# Shaping an antibody interface against a multiubiquitin domain-containing protein

The target is a multiubiquitin domain-containing protein from Actinomycetes, possibly just one domain of it.

Target sequence: MTATASTVKGKPNTVINIHINDEHYKVTRGAMTGAELAQLAGVPVGNQLFLEVPGAGDDRPIAPAETVELKSGMRFYDVPVGNLG

The binder is an antibody Fv, with each chain numbered sequentially rather than by an antibody scheme.

Starting design: VH: QVQLKESGPGLVAPSQSLSITCTVSGLSRSLRLMNWVRQPPGKGLEWLGMILPDGKKLYNSTLKSRLSISKDNSKSQIFLKMNSLQTIDDARYYCVRLGPSNFSFEYWGQGTLVTVSA VL: QAVVTQESALTTSPGETVTLTCRSSTGAVTTGNYPNWVQEKPDHLFTGLIGANNNKAPGVPARFSGSLIGDKAALTITGAQTEDEAIYFCALAINGQFVFGGGTKLTVL

Structure prediction before any mutation:
């Protein structure tokens, strides 16, 4: 077995650890849209994604086209907003 | 383990206001998907409203003019206020949380009985 | 104003399969109505069974399942047991609110 020495242009891979619906995800991207996060976790189309905000404040709704800069420890979840929204 | 406990006045005079507090304990996560539901004696369930994670509120349309739902995340409390009570508002009032993964009405308080009498 | 309709009462026997239904006055029930099933036992003991059509709450016995059948949401108990004697409510998300049905009293004899 030959190891291929490869210098890939760009930065070293950084693993970002997030949770979506209490499931753990390891991602190497620094940013993802709401739609990409929903796709990653299999969130049903039309559900509203939220980012948990620590402390006393309200949680942040994430639009499908909204780009979120990811940091390890972020926790996301969805709410079924179909005929409720 | 999640626990919900309602605290209310018991007796309310006609035309007065009702205020009920739900205290949530045993959660590592915030006051998500909290609902108020009532059950009049011998009758079925009536959904009153909910508060969404971003603070948006949804109400039973037939009762909306008399209802106010609010929360205090720092105290892990949800509040129900209902105005202009009449005897038709006699019920056991429950705070109820939808489960975050299954979206079921899975977490119920014990309920607090409210009786409207002169 | 939407009305959610359930059978008022059903009788079954231990080991039988029974299906409870939940109909909306606004049209066919879909997954977008987030069908929910709640069990009530004596002294106001409420247990959430099913959310979002077919998602079982933690600890709910395998014999309980949710589905859509025709234009209705359905709760099926496969192999009913005597402890399943209870009142079962469905709730549907319609026009910005949840609407509960009147409840089905299930008797297991």
């Amino acid at each position: 077995m030959t190891a291929t020495a490869s210098t890939v242009k760009g930065k070293p891979n950084t693993v970002i650890n997030i949770h979506i619906n209490d499931e753990h995800y390891k991602v190497t991207r620094g940013a993802m849209t709401g739609a990409e996060l929903a796709q990653l976790a299999g969130v049903p189309v039309g559900n509203q994604l939220f980012l948990e905000v620590p402390g006393a404040g309200d949680d942040r709704p994430i639009a499908p086209a909204e780009t979120v800069e990811l940091k390890s420890g972020m926790r996301f979840y969805d709410v079924p907003v179909g005929n409720l929204g | 383990q999640v626990q919900l406990k309602e605290s209310g006045p018991g007796l309310v005079a006609p035309s007065q206001s009702l205020s009920i507090t739900c205290t949530v304990s045993g959660l590592s996560r915030s006051l998500r998907l909290m609902n108020w539901v009532r059950q009049p004696p011998g009758k079925g369930l009536e959904w009153l409203g909910m508060i969404l994670p971003d603070g948006k509120k949804l109400y039973n349309s037939t009762l909306k003019s008399r209802l106010s739902i609010s929360k205090d995340n720092s105290k892990s409390q949800i509040f129900l206020k209902m105005n202009s009570l009449q005897t038709i508002d006699d019920a056991r009032y429950y705070c109820v949380r939808l489960g975050p993964s299954n979206f079921s009405f899975e977490y119920w308080g014990q309920g607090t009985l409210v009786t409207v009498s002169a | 104003q939407a009305v959610v309709t359930q059978e008022s009462a059903l009788t079954t026997s231990p080991g039988e399969t029974v299906t409870l239904t939940c109909r909306s006055s606004t049209g066919a029930v879909t997954t977008g109505n987030y069908p929910n099933w709640v069990q009530e036992k004596p002294d106001h003991l409420f247990t959430g069974l099913i959310g979002a059509n077919n998602n079982k709450a933690p600890g709910v016995p395998a014999r309980f399942s949710g589905s859509l059948i025709g234009d209705k949401a359905a709760l099926t108990i496969t192999g009913a047991q005597t402890e399943d004697e209870a009142i079962y409510f469905c709730a549907l998300a319609i026009n910005g609110q949840f609407v509960f049905g009147g409840g089905t009293k299930l008797t297991v004899l």

The site combines hydrophobic strand residues (Phe50, Tyr77 and Val79), an acidic loop region (Glu52, Asp58 and Asp59) and the tail from Pro80 to Gly85. Binder residues are labelled VH or VL, and unlabelled residues belong to the target.

Every structure and binding outcome here comes from computation, not experiment. Each step is compared with the parent, the best design up to that point.

## The strand face and its borders

The first step, VH P53Y, is predicted to impair binding severely. In the parent, VH Pro53 rests against Phe50, Tyr77 and Val79 and shares a backbone hydrogen bond with Asp59. With tyrosine, the model cannot place the antibody reliably. A compact ring that also constrains CDR-H2 probably suits this spot better than a bulky, freely rotating one.

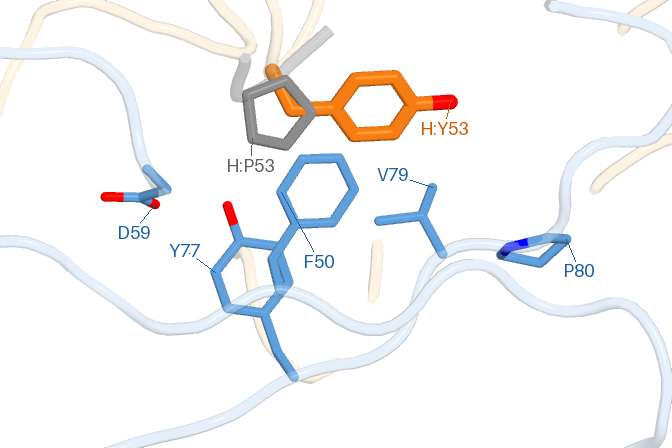
VH P53Y near Phe50, Asp59, Tyr77 and Val79, with the old side chain gray, the new one orange and target residues blue. Throughout, dashed lines are the polar contacts of just the one model drawn; the discussion ignores those that don't recur across predictions.

VL G96S leaves predicted affinity essentially unchanged. Glycine and serine make the same backbone-to-backbone hydrogen bond with Asn83, an interaction that needs no particular side chain. The parent stays.

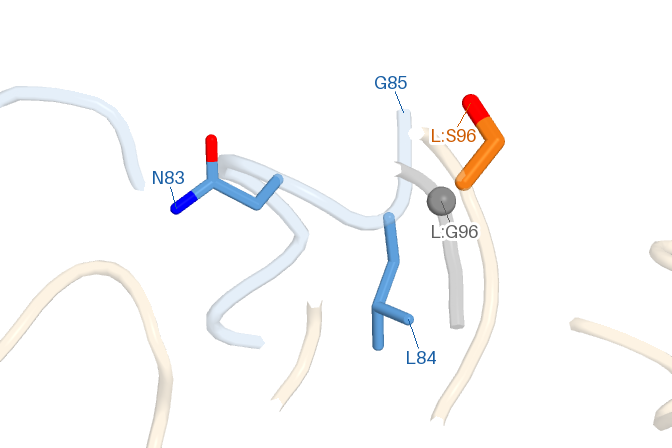
VL G96S beside Asn83, Leu84 and Gly85.

VH P100Y is computed to be neutral. The proline only grazes Asp78, whereas the tyrosine hydrogen-bonds to Asp22 and leans on Tyr77. However, VH Ser30 loses its hydrogen bond to Asp59, which may cancel the gain. The substitution is not kept.

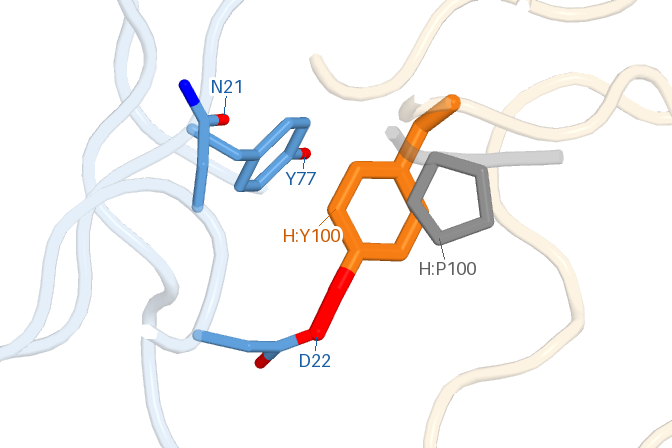
VH P100Y with Asn21, Asp22 and Tyr77.

VH D54T + G55Q is computed to be highly unfavorable. In the parent, VH Asp54 lies against Phe50 and Pro61, and VH Gly55 just reaches Asp58. The variant has no dependable binding geometry. Aspartate and glycine often stabilize tight turns, so CDR-H2 may lose its shape, although neither substitution can be blamed individually.

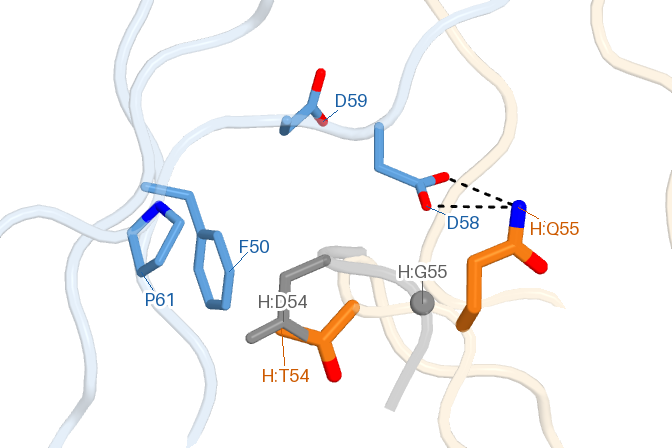
VH D54T + G55Q near Phe50, Asp58, Asp59 and Pro61.

## The acidic patch and the tail

With VH R32K, predicted affinity increases. Lysine preserves the arginine's salt bridge to Glu52 and its contact with Tyr77, and it also packs against Glu52. Nearby, VH Pro100 settles against Tyr77 while VH Pro53 loses Val79. The slimmer cation seems to fit better between acid and aromatic ring, and this design becomes the parent.

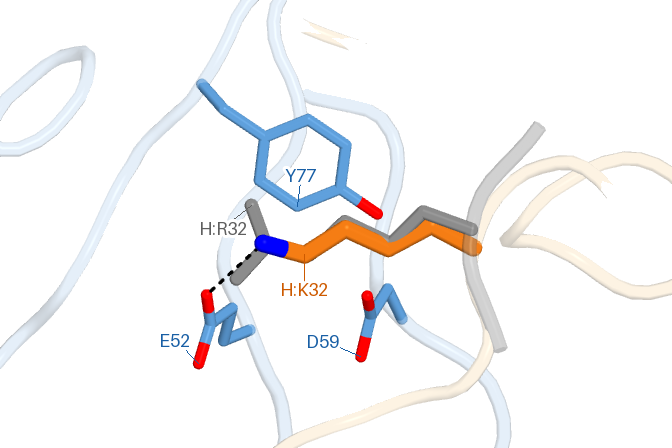
VH R32K among Glu52, Asp59 and Tyr77.

VH S101R + VL G32S + VL G96K is predicted to improve binding. VH Ser101 has no lasting target contact, but arginine reaches Asn21 and hydrogen-bonds to its backbone. Both VL positions keep their backbone hydrogen bonds to Asn83, while VH Arg29 loses packing against Glu52. The longer reach or the added positive charge may help at this acidic site, but the credit cannot be divided. All three substitutions are carried forward.

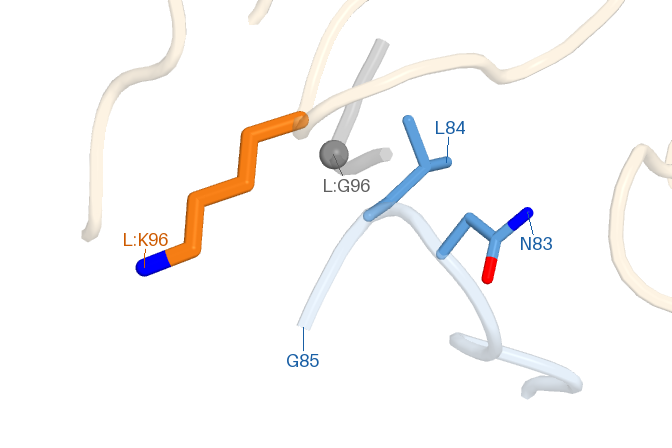
VL G96K beside Asn83, Leu84 and Gly85.

VH L33N + VH G55L + VL S32T is far less likely to bind, by the model. The parent has VH Leu33 against Val79, VH Gly55 close to Asp58 and VL Ser32 bonded through its backbone to Asn83. The variant yields no trustworthy complex. Putting a polar amide against valine and replacing the CDR-H2 glycine are both plausible causes, and the set is discarded.

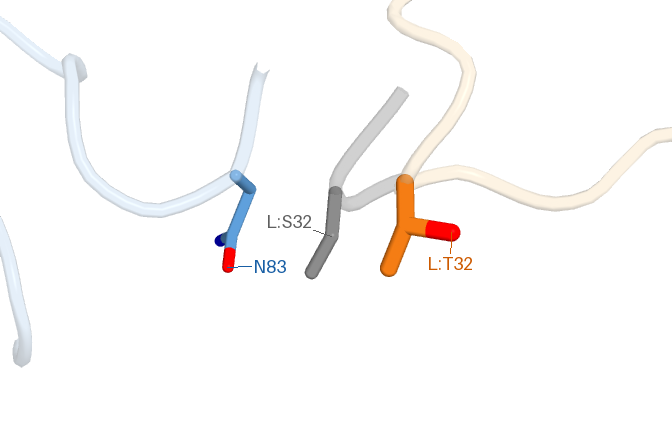
VL S32T next to Asn83.

## The CDR-L2 periphery

Predicted binding holds steady with VL N54S + A57N. Neither position engages the target consistently, before or after. VH Arg101 loses its contacts with Asn21 at no evident cost, which cautions against crediting them for the earlier gain. The parent is retained.

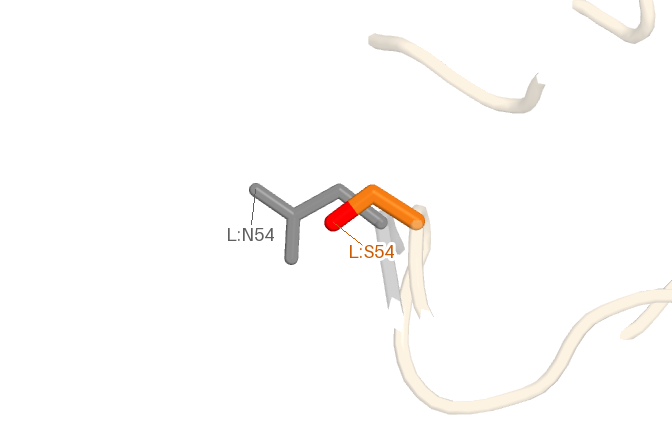
VL N54S, with no target residue close enough to draw.

VL K56R likewise makes no appreciable difference to predicted affinity and is not adopted. It exchanges one cation for another away from the target, and the accompanying loss of contact between VH Pro100 and Tyr77 appears to matter little.

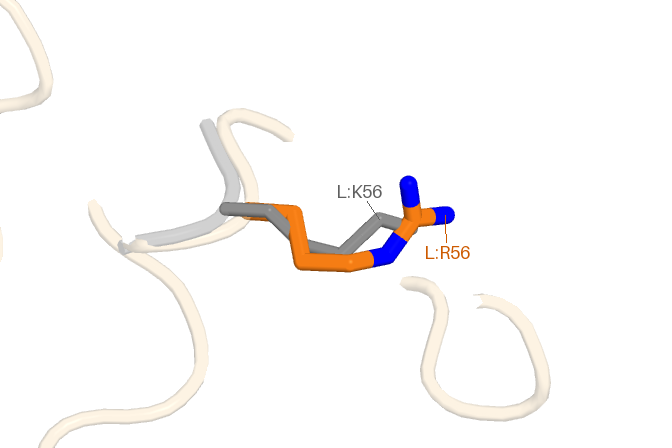
VL K56R, with no target residue near enough to show.

## Loops on either side of the strand face

VH S30G + VL Y34E is predicted to bind more tightly. The glycine gives up the serine's hydrogen bond to Asp59, and VH Lys32 gains a salt bridge to that aspartate. VL Glu34 keeps the tyrosine's contacts with Pro80 and Gly82, but loses Val81 and the hydrogen bond to the Gly82 backbone.

Other interactions also disappear: VH Arg29 with Asp22, VH Ser74 with Ala56, and the hydrogen bond from VH Arg101 to Asn21. Freeing Asp59 for the lysine may outweigh these losses, though the contacts do not fully explain the result and neither substitution is tested alone. This design is the new parent.

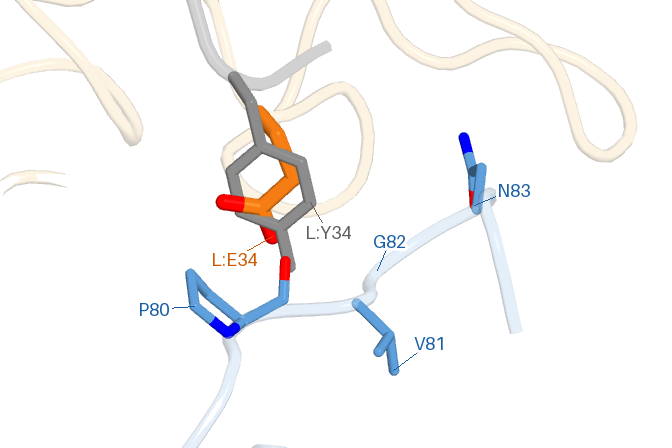
VL Y34E alongside Pro80, Val81, Gly82 and Asn83.

Predicted affinity decreases sharply with VH R29K + VH D54A + VL K96N. VH Arg29 lies against Glu52 and Arg75, forming a salt bridge with the former. Lysine pairs with Asp22 instead, yet stays near the like charge of Arg75. VH Ala54 keeps Pro61 but loses Phe50, and VH Asn73 no longer hydrogen-bonds to Asp58. VL Asn96 preserves the backbone bond to Asn83, so the VH substitutions are the likelier causes. The set is dropped.

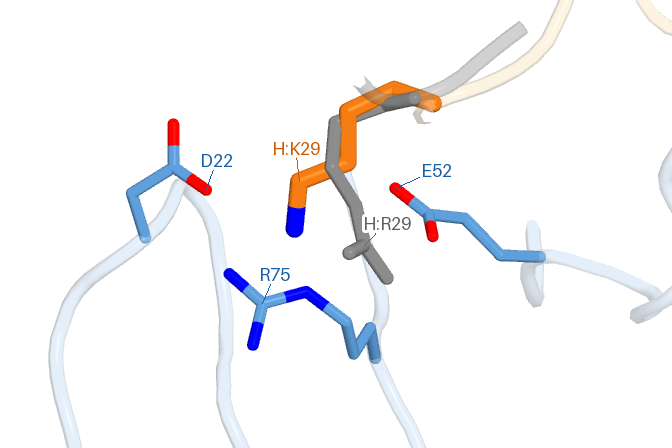
VH R29K near Asp22, Glu52 and Arg75.

VH G55V + VL N33S + VL A52L is computed to be unfavorable, so the parent stays. Valine presses against Asp58, which glycine only brushes. VL position 33 remains marginal to Asn83, and VL position 52 still meets Pro80. VH Arg29 gains a salt bridge to Asp22 and VH Pro53 packs against Asp59, while VL Glu34 loses Gly82. Strain in CDR-H2 could outweigh the added contacts, consistent with the other replacements of this glycine.

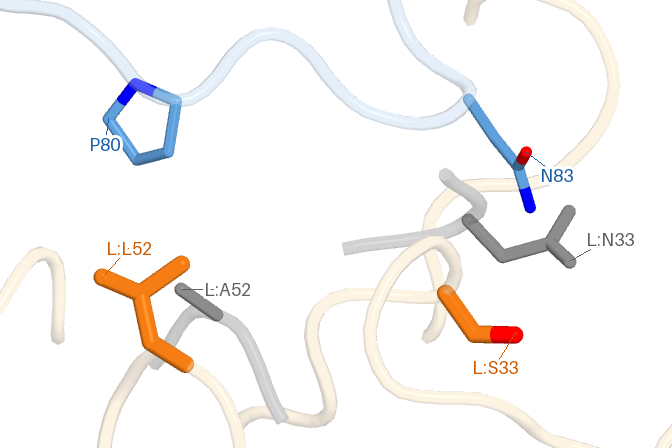
VL A52L + N33S with Pro80 and Asn83.

For VH P53I + D54N + R101F, the model predicts much weaker binding and finds no convincing arrangement of the complex. The substitutions replace the residues covering Phe50, Tyr77 and Pro61, plus an arginine that now only skims Asn21 and Asp22. Isoleucine is hydrophobic and asparagine resembles aspartate in size, but neither necessarily preserves the loop's conformation. None is kept.

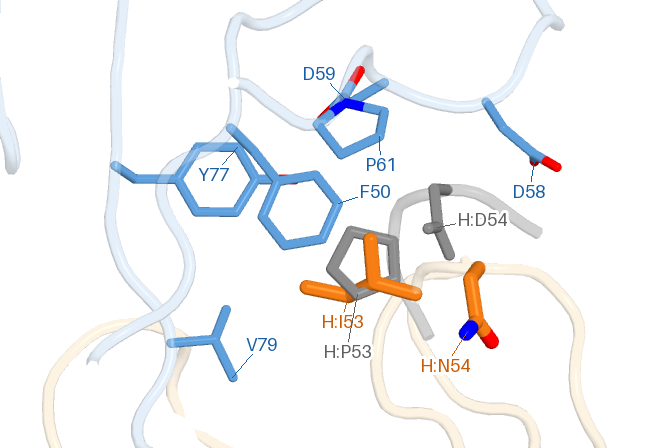
VH P53I + D54N near Phe50, Asp59, Pro61, Tyr77 and Val79.

VH F103M has little effect on predicted binding and is not adopted. Methionine covers Val79 and Pro80 as phenylalanine does, although VL Glu34 slips away from Pro80. This patch seems to need hydrophobic bulk rather than an aromatic ring specifically.

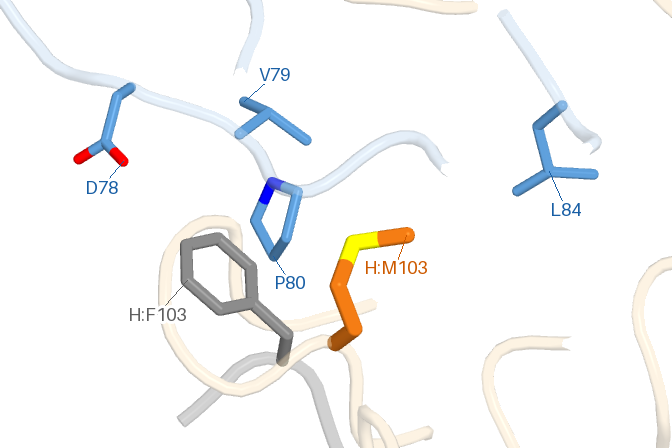
VH F103M with Asp78, Val79, Pro80 and Leu84.

VH K32Y + VL N95L is predicted to bind more weakly. Tyrosine keeps the contact with Tyr77 but forfeits the lysine's salt bridges to Glu52 and Asp59. VH Arg29 also moves away from Arg75, and VH Asn73 loses its hydrogen bond to Asp58. VL position 95 hardly reaches Asn83 in either form, making the lost charge the more probable cause. The parent stands.

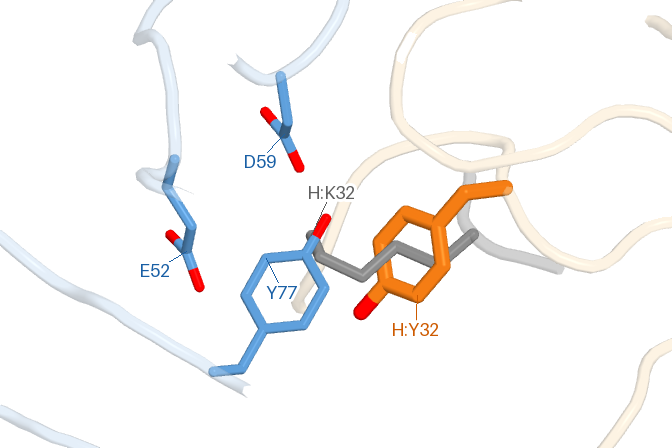
VH K32Y among Glu52, Asp59 and Tyr77.

## What the target wants

The best design carries VH S30G + R32K + S101R and VL G32S + Y34E + G96K. It is predicted to bind far more tightly than the start, with a confidently modelled interface.

Final design: VH: QVQLKESGPGLVAPSQSLSITCTVSGLSRGLKLMNWVRQPPGKGLEWLGMILPDGKKLYNSTLKSRLSISKDNSKSQIFLKMNSLQTIDDARYYCVRLGPRNFSFEYWGQGTLVTVSA VL: QAVVTQESALTTSPGETVTLTCRSSTGAVTTSNEPNWVQEKPDHLFTGLIGANNNKAPGVPARFSGSLIGDKAALTITGAQTEDEAIYFCALAINKQFVFGGGTKLTVL

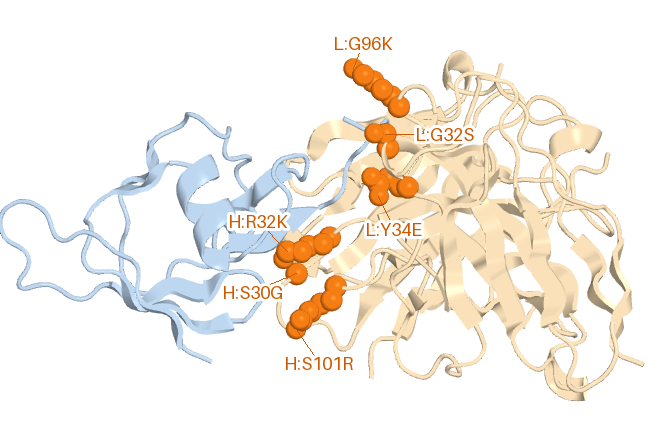
The final complex, with the target pale blue, the binder pale orange and side chains that differ from the start as orange spheres.

The predictions favor positive charge facing the acidic patch. Lysine is preferred at VH 32, where it bridges Glu52 and Asp59, supported by VH Arg29 at Glu52 and framework VH Lys71 at Asp58. Framework VH Asn73 adds hydrogen bonds to the loop from Ala56 to Asp58.

They also favor an intact VH Pro53, Asp54 and Gly55 in CDR-H2. Every design altering this segment has lower predicted affinity, although only position 53 is changed in isolation.

Nonpolar side chains cover the rest: VH Leu33 at Val79, phenylalanine or methionine at VH 103 against Val79 and Pro80, and VH Leu58, VL Ala93 and VL Phe98 around Leu84. Asn83 is held through the backbone of VL 32, 93 and 96, leaving some freedom of side chain, most clearly at VL 96.

By the model, the things to avoid are a bulky residue at VH 53, other remodelling of that turn and, probably, loss of the charge at VH 32. Substitutions on the outer part of CDR-L2 offer little, and an extra contact does not by itself raise predicted affinity.